A minibinder against a Colwellia solute-binding protein

We start with a helical binder of 63 residues, which rests its first and third helices against a Colwellia protein containing a solute-binding protein family 3/N-terminal domain. Every structure here is a computer model, and every effect on binding is predicted from those models rather than measured.

The starting design: SARYFENEEYQEKFLDMLDEFKGLSIEEGRRIIKELKEKYKDDKIMQQIIRAVAKVFKRKKAQ

The target: MSYKYLLLIVFSWSLQVGANDTINIASDEWCPYICNEDNKPGILIEIINEIAEAQGYDVNFTLMPLDRSLRLLQQSKLDMVLALTKEHIEAFDLRQSQEVYGGLYNDFYVSNETQWKFSTVENLKNFIEQGNILGLINGYEYGSAVSRLKETSGEFIFLASGDKPLSSALKMLSKQRITVLLDSRFNVEYEIQDKKITNLQYAGTQGIFVPLYIGFAPDTTLNYISTFDKGLIKLRTKGQLSKILQRYGISDWHSKK

In silico complex, binder last:
């Protein structure tokens, strides 16, 4: 008699399978790409939300420092980390999107009281070795020349960290606690305008387009990755990607090769 | 990991210490560097910070 009761309970539980799978995403704040605000979540979060809704996924986004998010992703404790370079993907043995999800140019910024412009890495090296501080974000990639500079001249380099590292670095730059910042043109200019910062100026560029990708956990299937790549292509061809980008004042990276 | 947070604490302590050297003469700065090296002699992270701050300060004063 009691075993017939237990079998009915087991059957009852199997009929409740069908809740949406959840996509666990983490990234640091890097507006306009990743803004972490209710009405302005950021370009990349809006793209993922649109694809996830069409596929019946729930999205769980956590604001987190990049180095921590990459380690958790590598351990398959996250599904995605956004805005990664190929160097991040390779360094952490991750899987990547085939489509490009954003891009950047790394530009130099100084306060209005600083009379310096970037020309070469040697010019940068000489400038900081005069007692000027270069701000970078910890765990970001800036090419091999800057990586070597971090090894030879690291006493003159400040590494911003945390879940809002660009915002922190820009505050330090505007207060002249650091002398020069190297980061994405699009993100820096967006933050300057959004925060109404008035005492910073452009001081040169690395001049190289850097494509960004979604990083996936190492055990992620190709079909799962392909779902998001096909979703992005569909958003672009339907004109929805352009609508998202217009809200942030950004052009499509695909057309600007 | 604990190393990740340790690096962030290093960077904030570096800038905080560097700010304390603003406006000092080279003689005042050298005296304070010596005192800091003795105070933190058993703290490897603080020794690293003090060396970096001393280098930045001296290079700035040489301008």

On binder helix 1, Leu15 nestles among the target's Phe158, Met172, Arg177 and Ile178, while Asp16 and Asp19 form salt bridges with Arg177. On helix 3, Lys55, Val56 and Arg59 gather around target Phe156. Throughout, residues numbered up to 63 are the binder's, and higher numbers are the target's. Each mutant is built from and compared with the parent, the best design so far.

1. Mutant Glu8Tyr, Leu15Trp, Lys22Gln; predicted binding is greatly diminished. The model cannot place this binder reliably. Tryptophan may be too bulky for the leucine's spot beside Phe158 and Met172, though the other changes could share the blame.

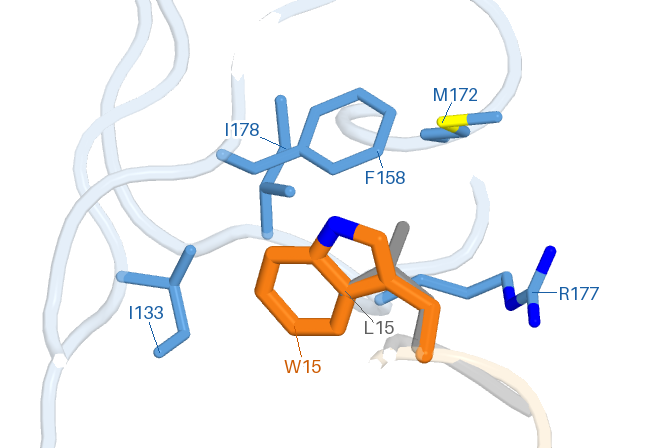
Leu15Trp laid onto the parent's pose near Phe158, Met172 and Arg177, with the old side chain gray, the new one orange and target residues blue. Dashes in these pictures mark polar contacts in a single prediction; the discussion ignores those that don't recur across predictions.

2. Following Tyr4Asp, Asp16His and Gln63Asn, the target is expected to be bound far less well. Asp4 gains a salt bridge with Arg71 but sits close to the like-charged Asp67. His16 gives up the bridge to Arg177, and Leu15 loses Ile178. Repulsion and a loosened helix 1 plausibly outweigh the gain.

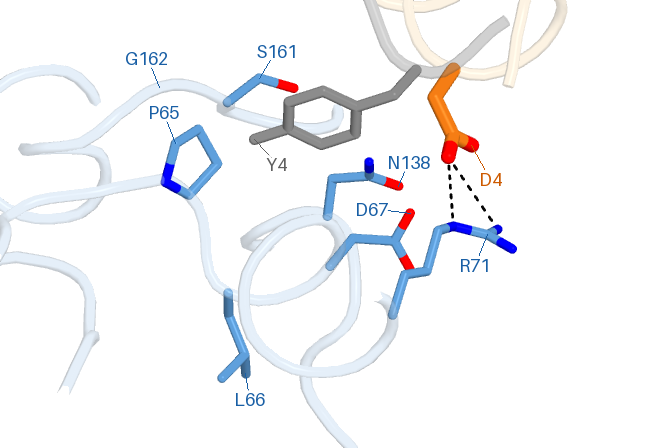
Tyr4Asp with target Asp67 and Arg71.

3. Let's talk about Ser1Ile, Phe5His and Glu8Arg. Together they hurt predicted binding. Loop positions 1 and 5 have no lasting contact before or after, and Arg8 only grazes Ser161, where the glutamate rested. These small differences leave the result largely unexplained.

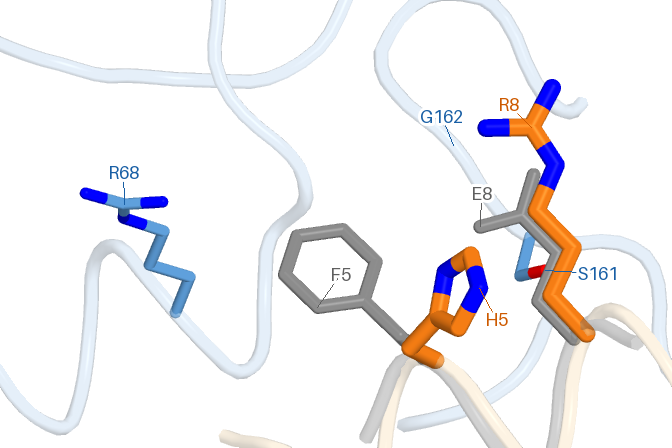
Phe5His and Glu8Arg with target Arg68, Ser161 and Gly162.

4. Taken as a set, Glu12Phe, Phe14Tyr and Arg59Phe appear to strongly disfavor binding in the model. No dependable pose emerges. The parent's Arg59 lies against Gln130 and Phe156 and hydrogen-bonds to the backbone of Glu129. A phenylalanine side chain cannot make that bond, which may contribute.

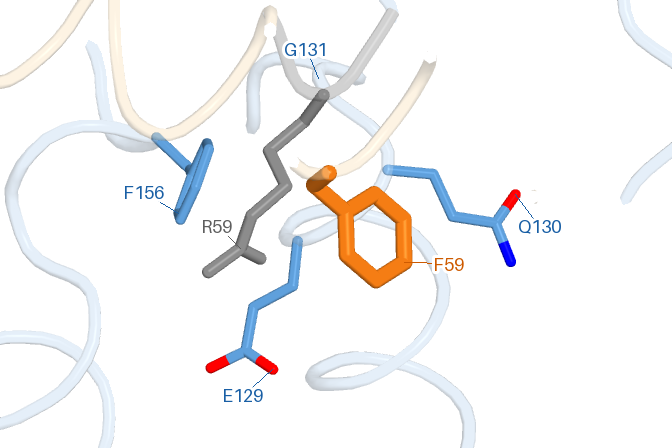
Arg59Phe with target Glu129, Gln130 and Phe156.

5. If Tyr4Leu, Arg59Tyr and Lys60Arg are tested together, they should come out far behind the parent. Tyr59 still touches Phe156 but loses the bond to Glu129, while Arg60 trades a hydrogen bond with Asn132 for one with the Gly131 backbone. On helix 1, Glu12 gains a salt bridge to Arg177, but Phe14 leaves Ile133, and Leu15 leaves Arg177 and Ile178. The damage seems spread across both helices.

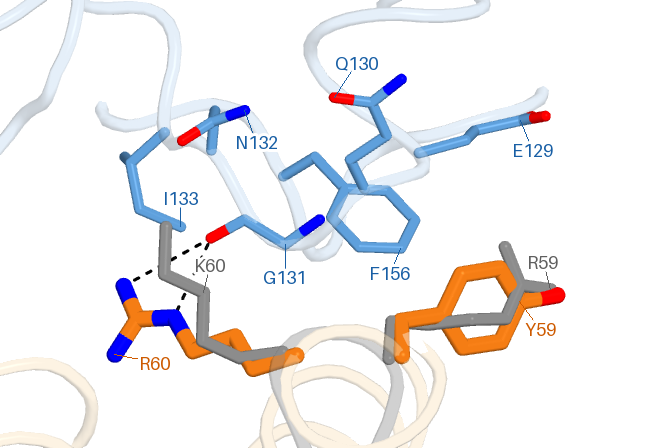
Arg59Tyr and Lys60Arg with target Glu129, Gly131, Asn132 and Phe156.

6. Mutant Tyr4Arg, Val56Thr, Arg59His; computed binding drops sharply. The pose is uncertain, so we reason from the parent. Threonine would bring a hydroxyl against the nonpolar Ile133 and Phe156, and histidine probably lacks arginine's reach toward Glu129.

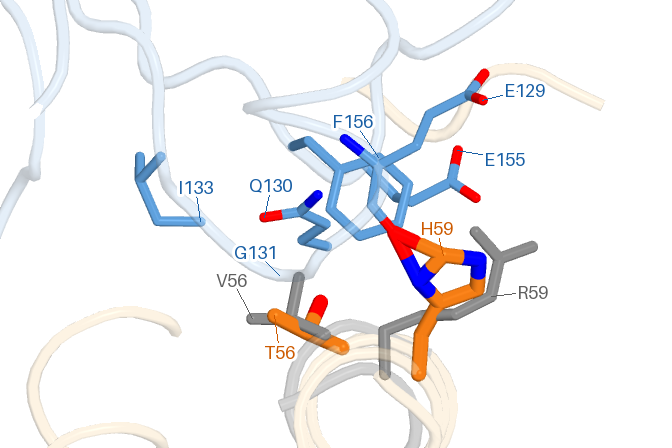
Val56Thr and Arg59His with target Glu129, Ile133 and Phe156.

7. Following Leu15Asp, Lys60Thr and Gln63Tyr, we expect much weaker binding than the parent's. The model finds no convincing placement. Burying a charge beside Phe158 and Met172 is likely costly, and the short Thr60 may not reach Asn132.

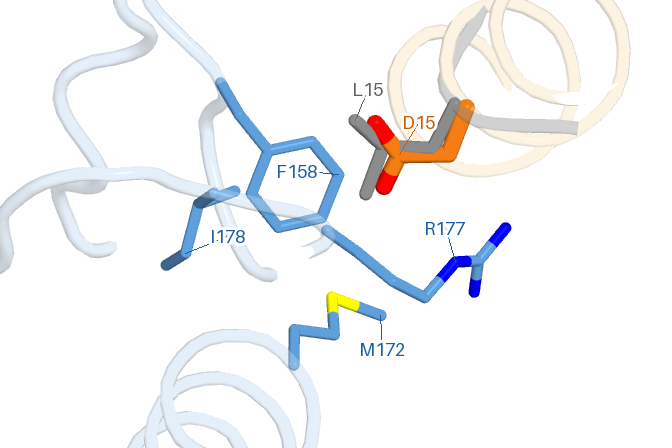
Leu15Asp laid onto the parent's pose, with target Phe158, Met172 and Ile178.

8. Let's turn to Tyr4Phe, Gln11His and Arg59Leu. They badly hurt predicted binding, and leave no trustworthy pose. In the parent, Gln11 hydrogen-bonds to the backbone of Leu159 on a target strand, as Arg59 does to Glu129. Each helix may therefore lose a polar anchor.

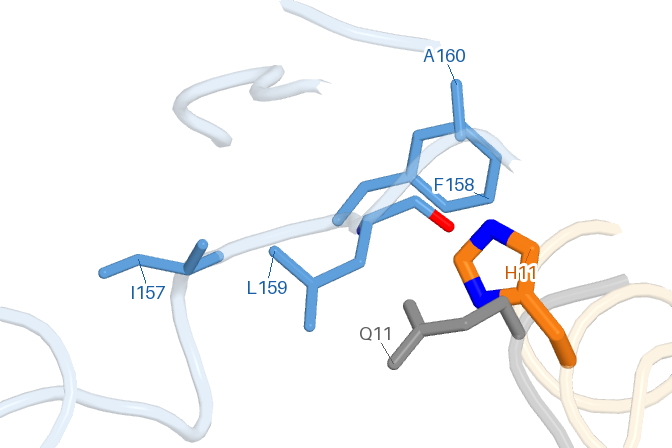
Gln11His laid onto the parent's pose, with target Phe158 and Leu159.

9. Taken together, Leu15Ile, Asp19His and Ala52Ser appear very unfavorable for modelled binding. The binder shifts: Ile15 meets Ile133 and Arg177 but no longer Phe158, Met172 or Ile178. His19 lacks the salt bridge, Ser52 only brushes Glu155, and helix 1 also loses packing at positions 8, 11 and 14. Shape may matter at position 15, since isoleucine is just as greasy but branches closer to the backbone.

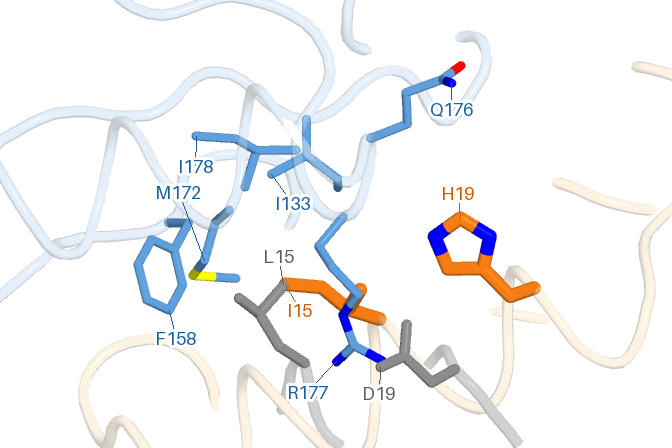
Leu15Ile and Asp19His with target Ile133, Phe158 and Arg177.

10. If we test Phe5Met, Glu8Gln and Lys22Gln, the mutant should fall behind the parent. Met5 makes no stable contact, Gln8 still rests on Ser161, and loop position 22 loses only a faint touch on Lys175 and Gln176. The contacts offer no clear explanation.

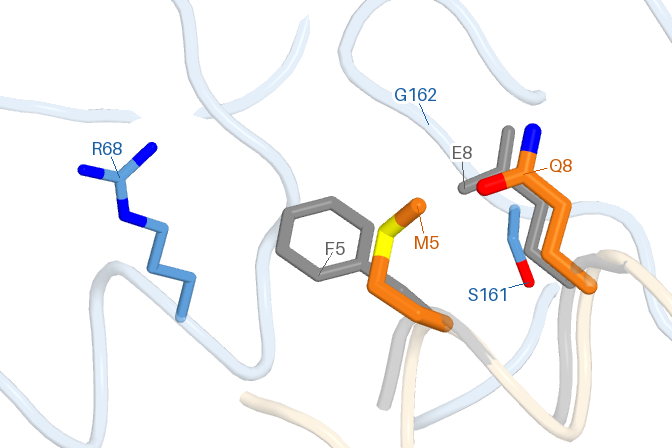
Phe5Met and Glu8Gln with target Arg68 and Ser161.

11. Mutant Lys22His, Ala52Lys, Lys55Arg; predicted binding is much reduced. Yet Arg55 keeps the salt bridge with Glu155, and Lys52 adds a hydrogen bond to the Ile157 backbone. His22 loses its light contact and binder Glu6 approaches the like-charged Asp67, but neither obviously accounts for so large a drop.

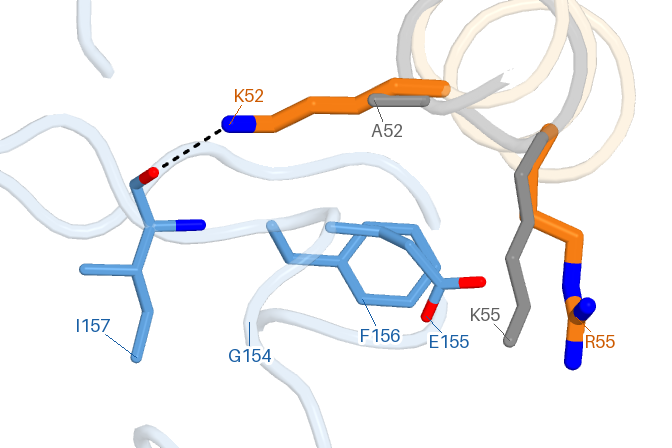
Lys55Arg and Ala52Lys with target Glu155, Phe156 and Ile157.

12. Following Glu8Ala, Ile45Leu and Lys60Arg, the target is predicted to be bound better than by the parent. Ala8 hardly reaches Ser161, and position 45, on helix 3, stays off the interface. Arg60 bonds to the Gly131 backbone instead of Asn132. Arginine suits an exposed loop carbonyl, but this change also appeared in the poor fifth mutant, so we cannot credit it alone. All three changes carry forward into the new parent.

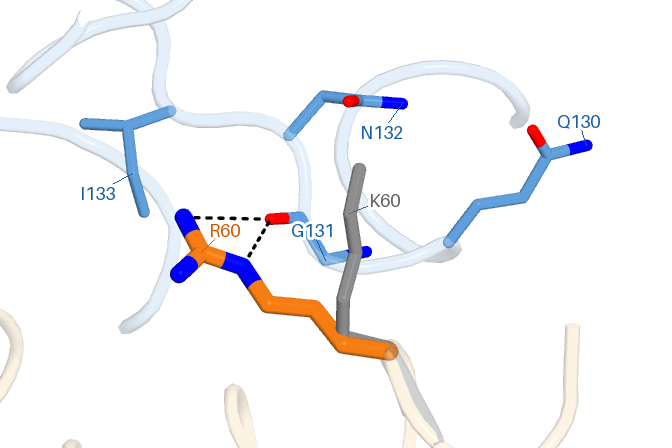
Lys60Arg with target Gly131 and Asn132.

13. Let's consider Phe5Tyr, Asp16Pro and Leu18Asn. They weaken computed binding severely. Phe5 rests on Gly154 in this parent, whereas tyrosine only skims nearby residues. Pro16 loses the bridge to Arg177 and may distort helix 1, and the polar Asn18 scarcely meets Ile133, which leucine covered.

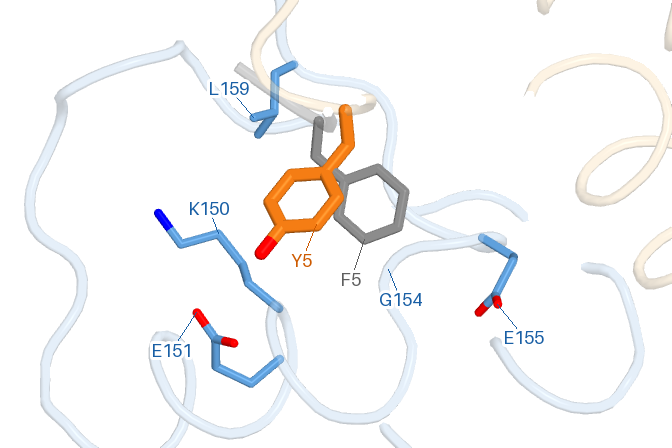
Phe5Tyr with target Lys150, Glu151, Gly154 and Leu159.

14. As a group, Glu6Arg, Asp16Glu and Val56Gly appear to disfavor predicted binding heavily. No reliable pose is found. Glu16 keeps its charge, but glycine removes the side chain that fits against Gly131, Ile133 and Phe156 and tends to loosen helices, making it a reasonable suspect.

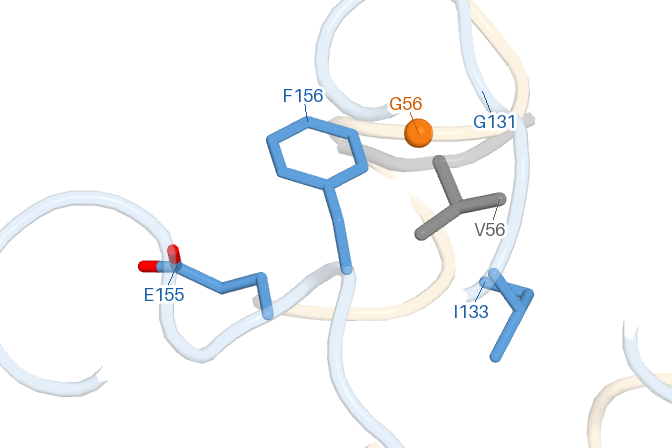
Val56Gly laid onto the parent's pose, with target Gly131, Ile133 and Phe156.

15. If Phe14Lys, Leu36Asn and Asp43Ser are tested, they should come out ahead of the parent. Where Phe14 leaned on Ile133, lysine hydrogen-bonds to the backbone of Gly154, Glu155 and Ile157. Its flexible chain and amino group plausibly suit the carbonyls where this target loop runs into a strand. Binder Phe5 also gains contact with Ile157. Asn36 in helix 2 and Ser43 in a loop stay off the target, though they could help indirectly. This mutant becomes the parent.

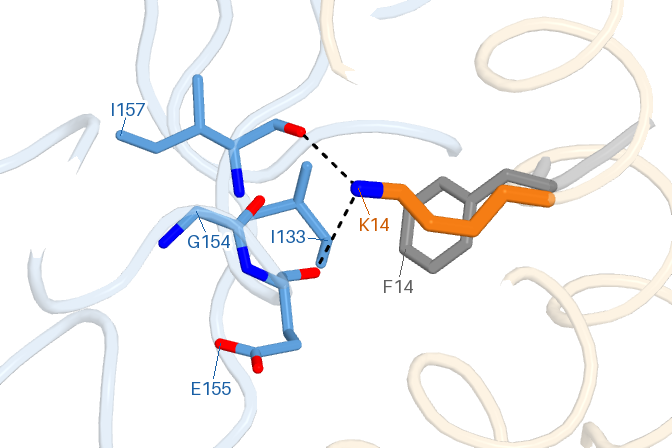
Phe14Lys with target Ile133, Gly154, Glu155 and Ile157.

16. Mutant Glu6Val, Arg60Phe, Gln63Met; modelled binding is diminished. Val6 settles against Asn138 and Leu159, Met63 keeps Gln130, and Tyr4 picks up His88, Ala91 and Phe92. However, Phe60 loses the hydrogen bond to Gly131, and Phe5 leaves Lys150, Gly154 and Ile157. The new packing apparently fails to compensate.

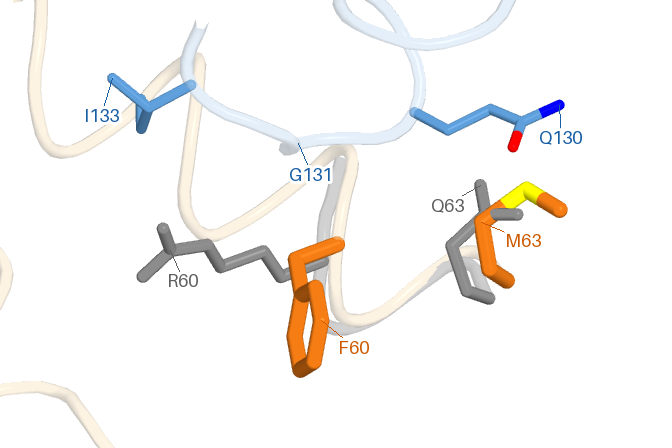
Arg60Phe and Gln63Met with target Gln130 and Gly131.

17. Following Glu12Arg, Lys14Thr and Leu15Lys, binding is expected to be far poorer. The binder's placement becomes uncertain. Threonine is probably too short for the backbone bonds Lys14 makes, and Lys15 would put a positive charge in a hydrophobic patch beside Arg177.

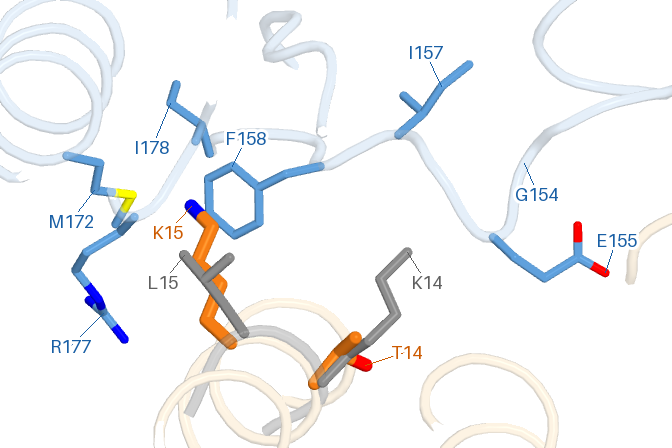
Leu15Lys and Lys14Thr laid onto the parent's pose, with target Glu155, Phe158 and Arg177.

18. Let's look at Phe5Ala, Gln11Val and Val56Ile. They greatly hurt predicted binding, with no credible pose to inspect. Alanine removes the ring lying on Lys150, Gly154, Ile157 and Leu159, valine's side chain cannot hydrogen-bond to Leu159, and isoleucine might crowd Phe156. We cannot separate these effects.

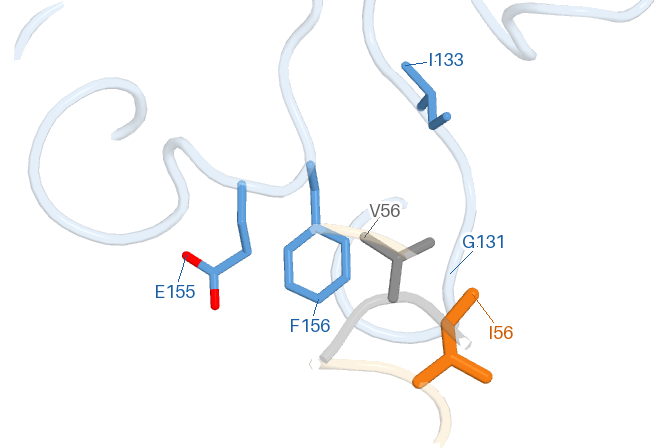
Val56Ile with target Gly131, Ile133 and Phe156.

The best design is the fifteenth mutant, carrying Glu8Ala, Phe14Lys, Leu36Asn, Asp43Ser, Ile45Leu and Lys60Arg. It is predicted to bind far better than the start, and its interface is modelled with confidence.

Its sequence: SARYFENAEYQEKKLDMLDEFKGLSIEEGRRIIKENKEKYKDSKLMQQIIRAVAKVFKRRKAQ

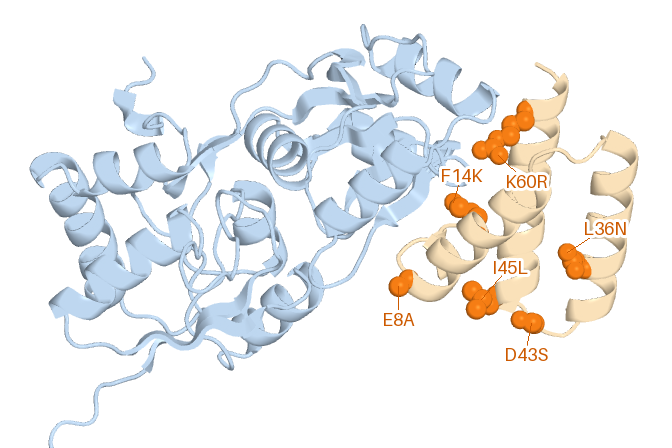
The final complex, with the target pale blue, the binder pale orange and side chains that differ from the start as orange spheres.

So what does this target want? Because the changes came in groups, our reading of each position is an inference. The predictions favor well-fitted nonpolar side chains: leucine at 15 against Phe158 and Met172, leucine at 18 and valine at 56 against Ile133, and phenylalanine at 5 beside Ile157 and Leu159. They favor acids at 16 and 19 facing Arg177, and the best design retains Lys55 opposite Glu155. They also favor long hydrogen-bond donors that reach the target's backbone: Gln11, Lys14, Arg59 and Arg60.

What they discourage is charge or extra bulk at 15, glycine or proline in the contacting helices, and trading those donors for aromatic or shorter side chains. Extra contacts at the edge seem a poor exchange for disturbing these anchors.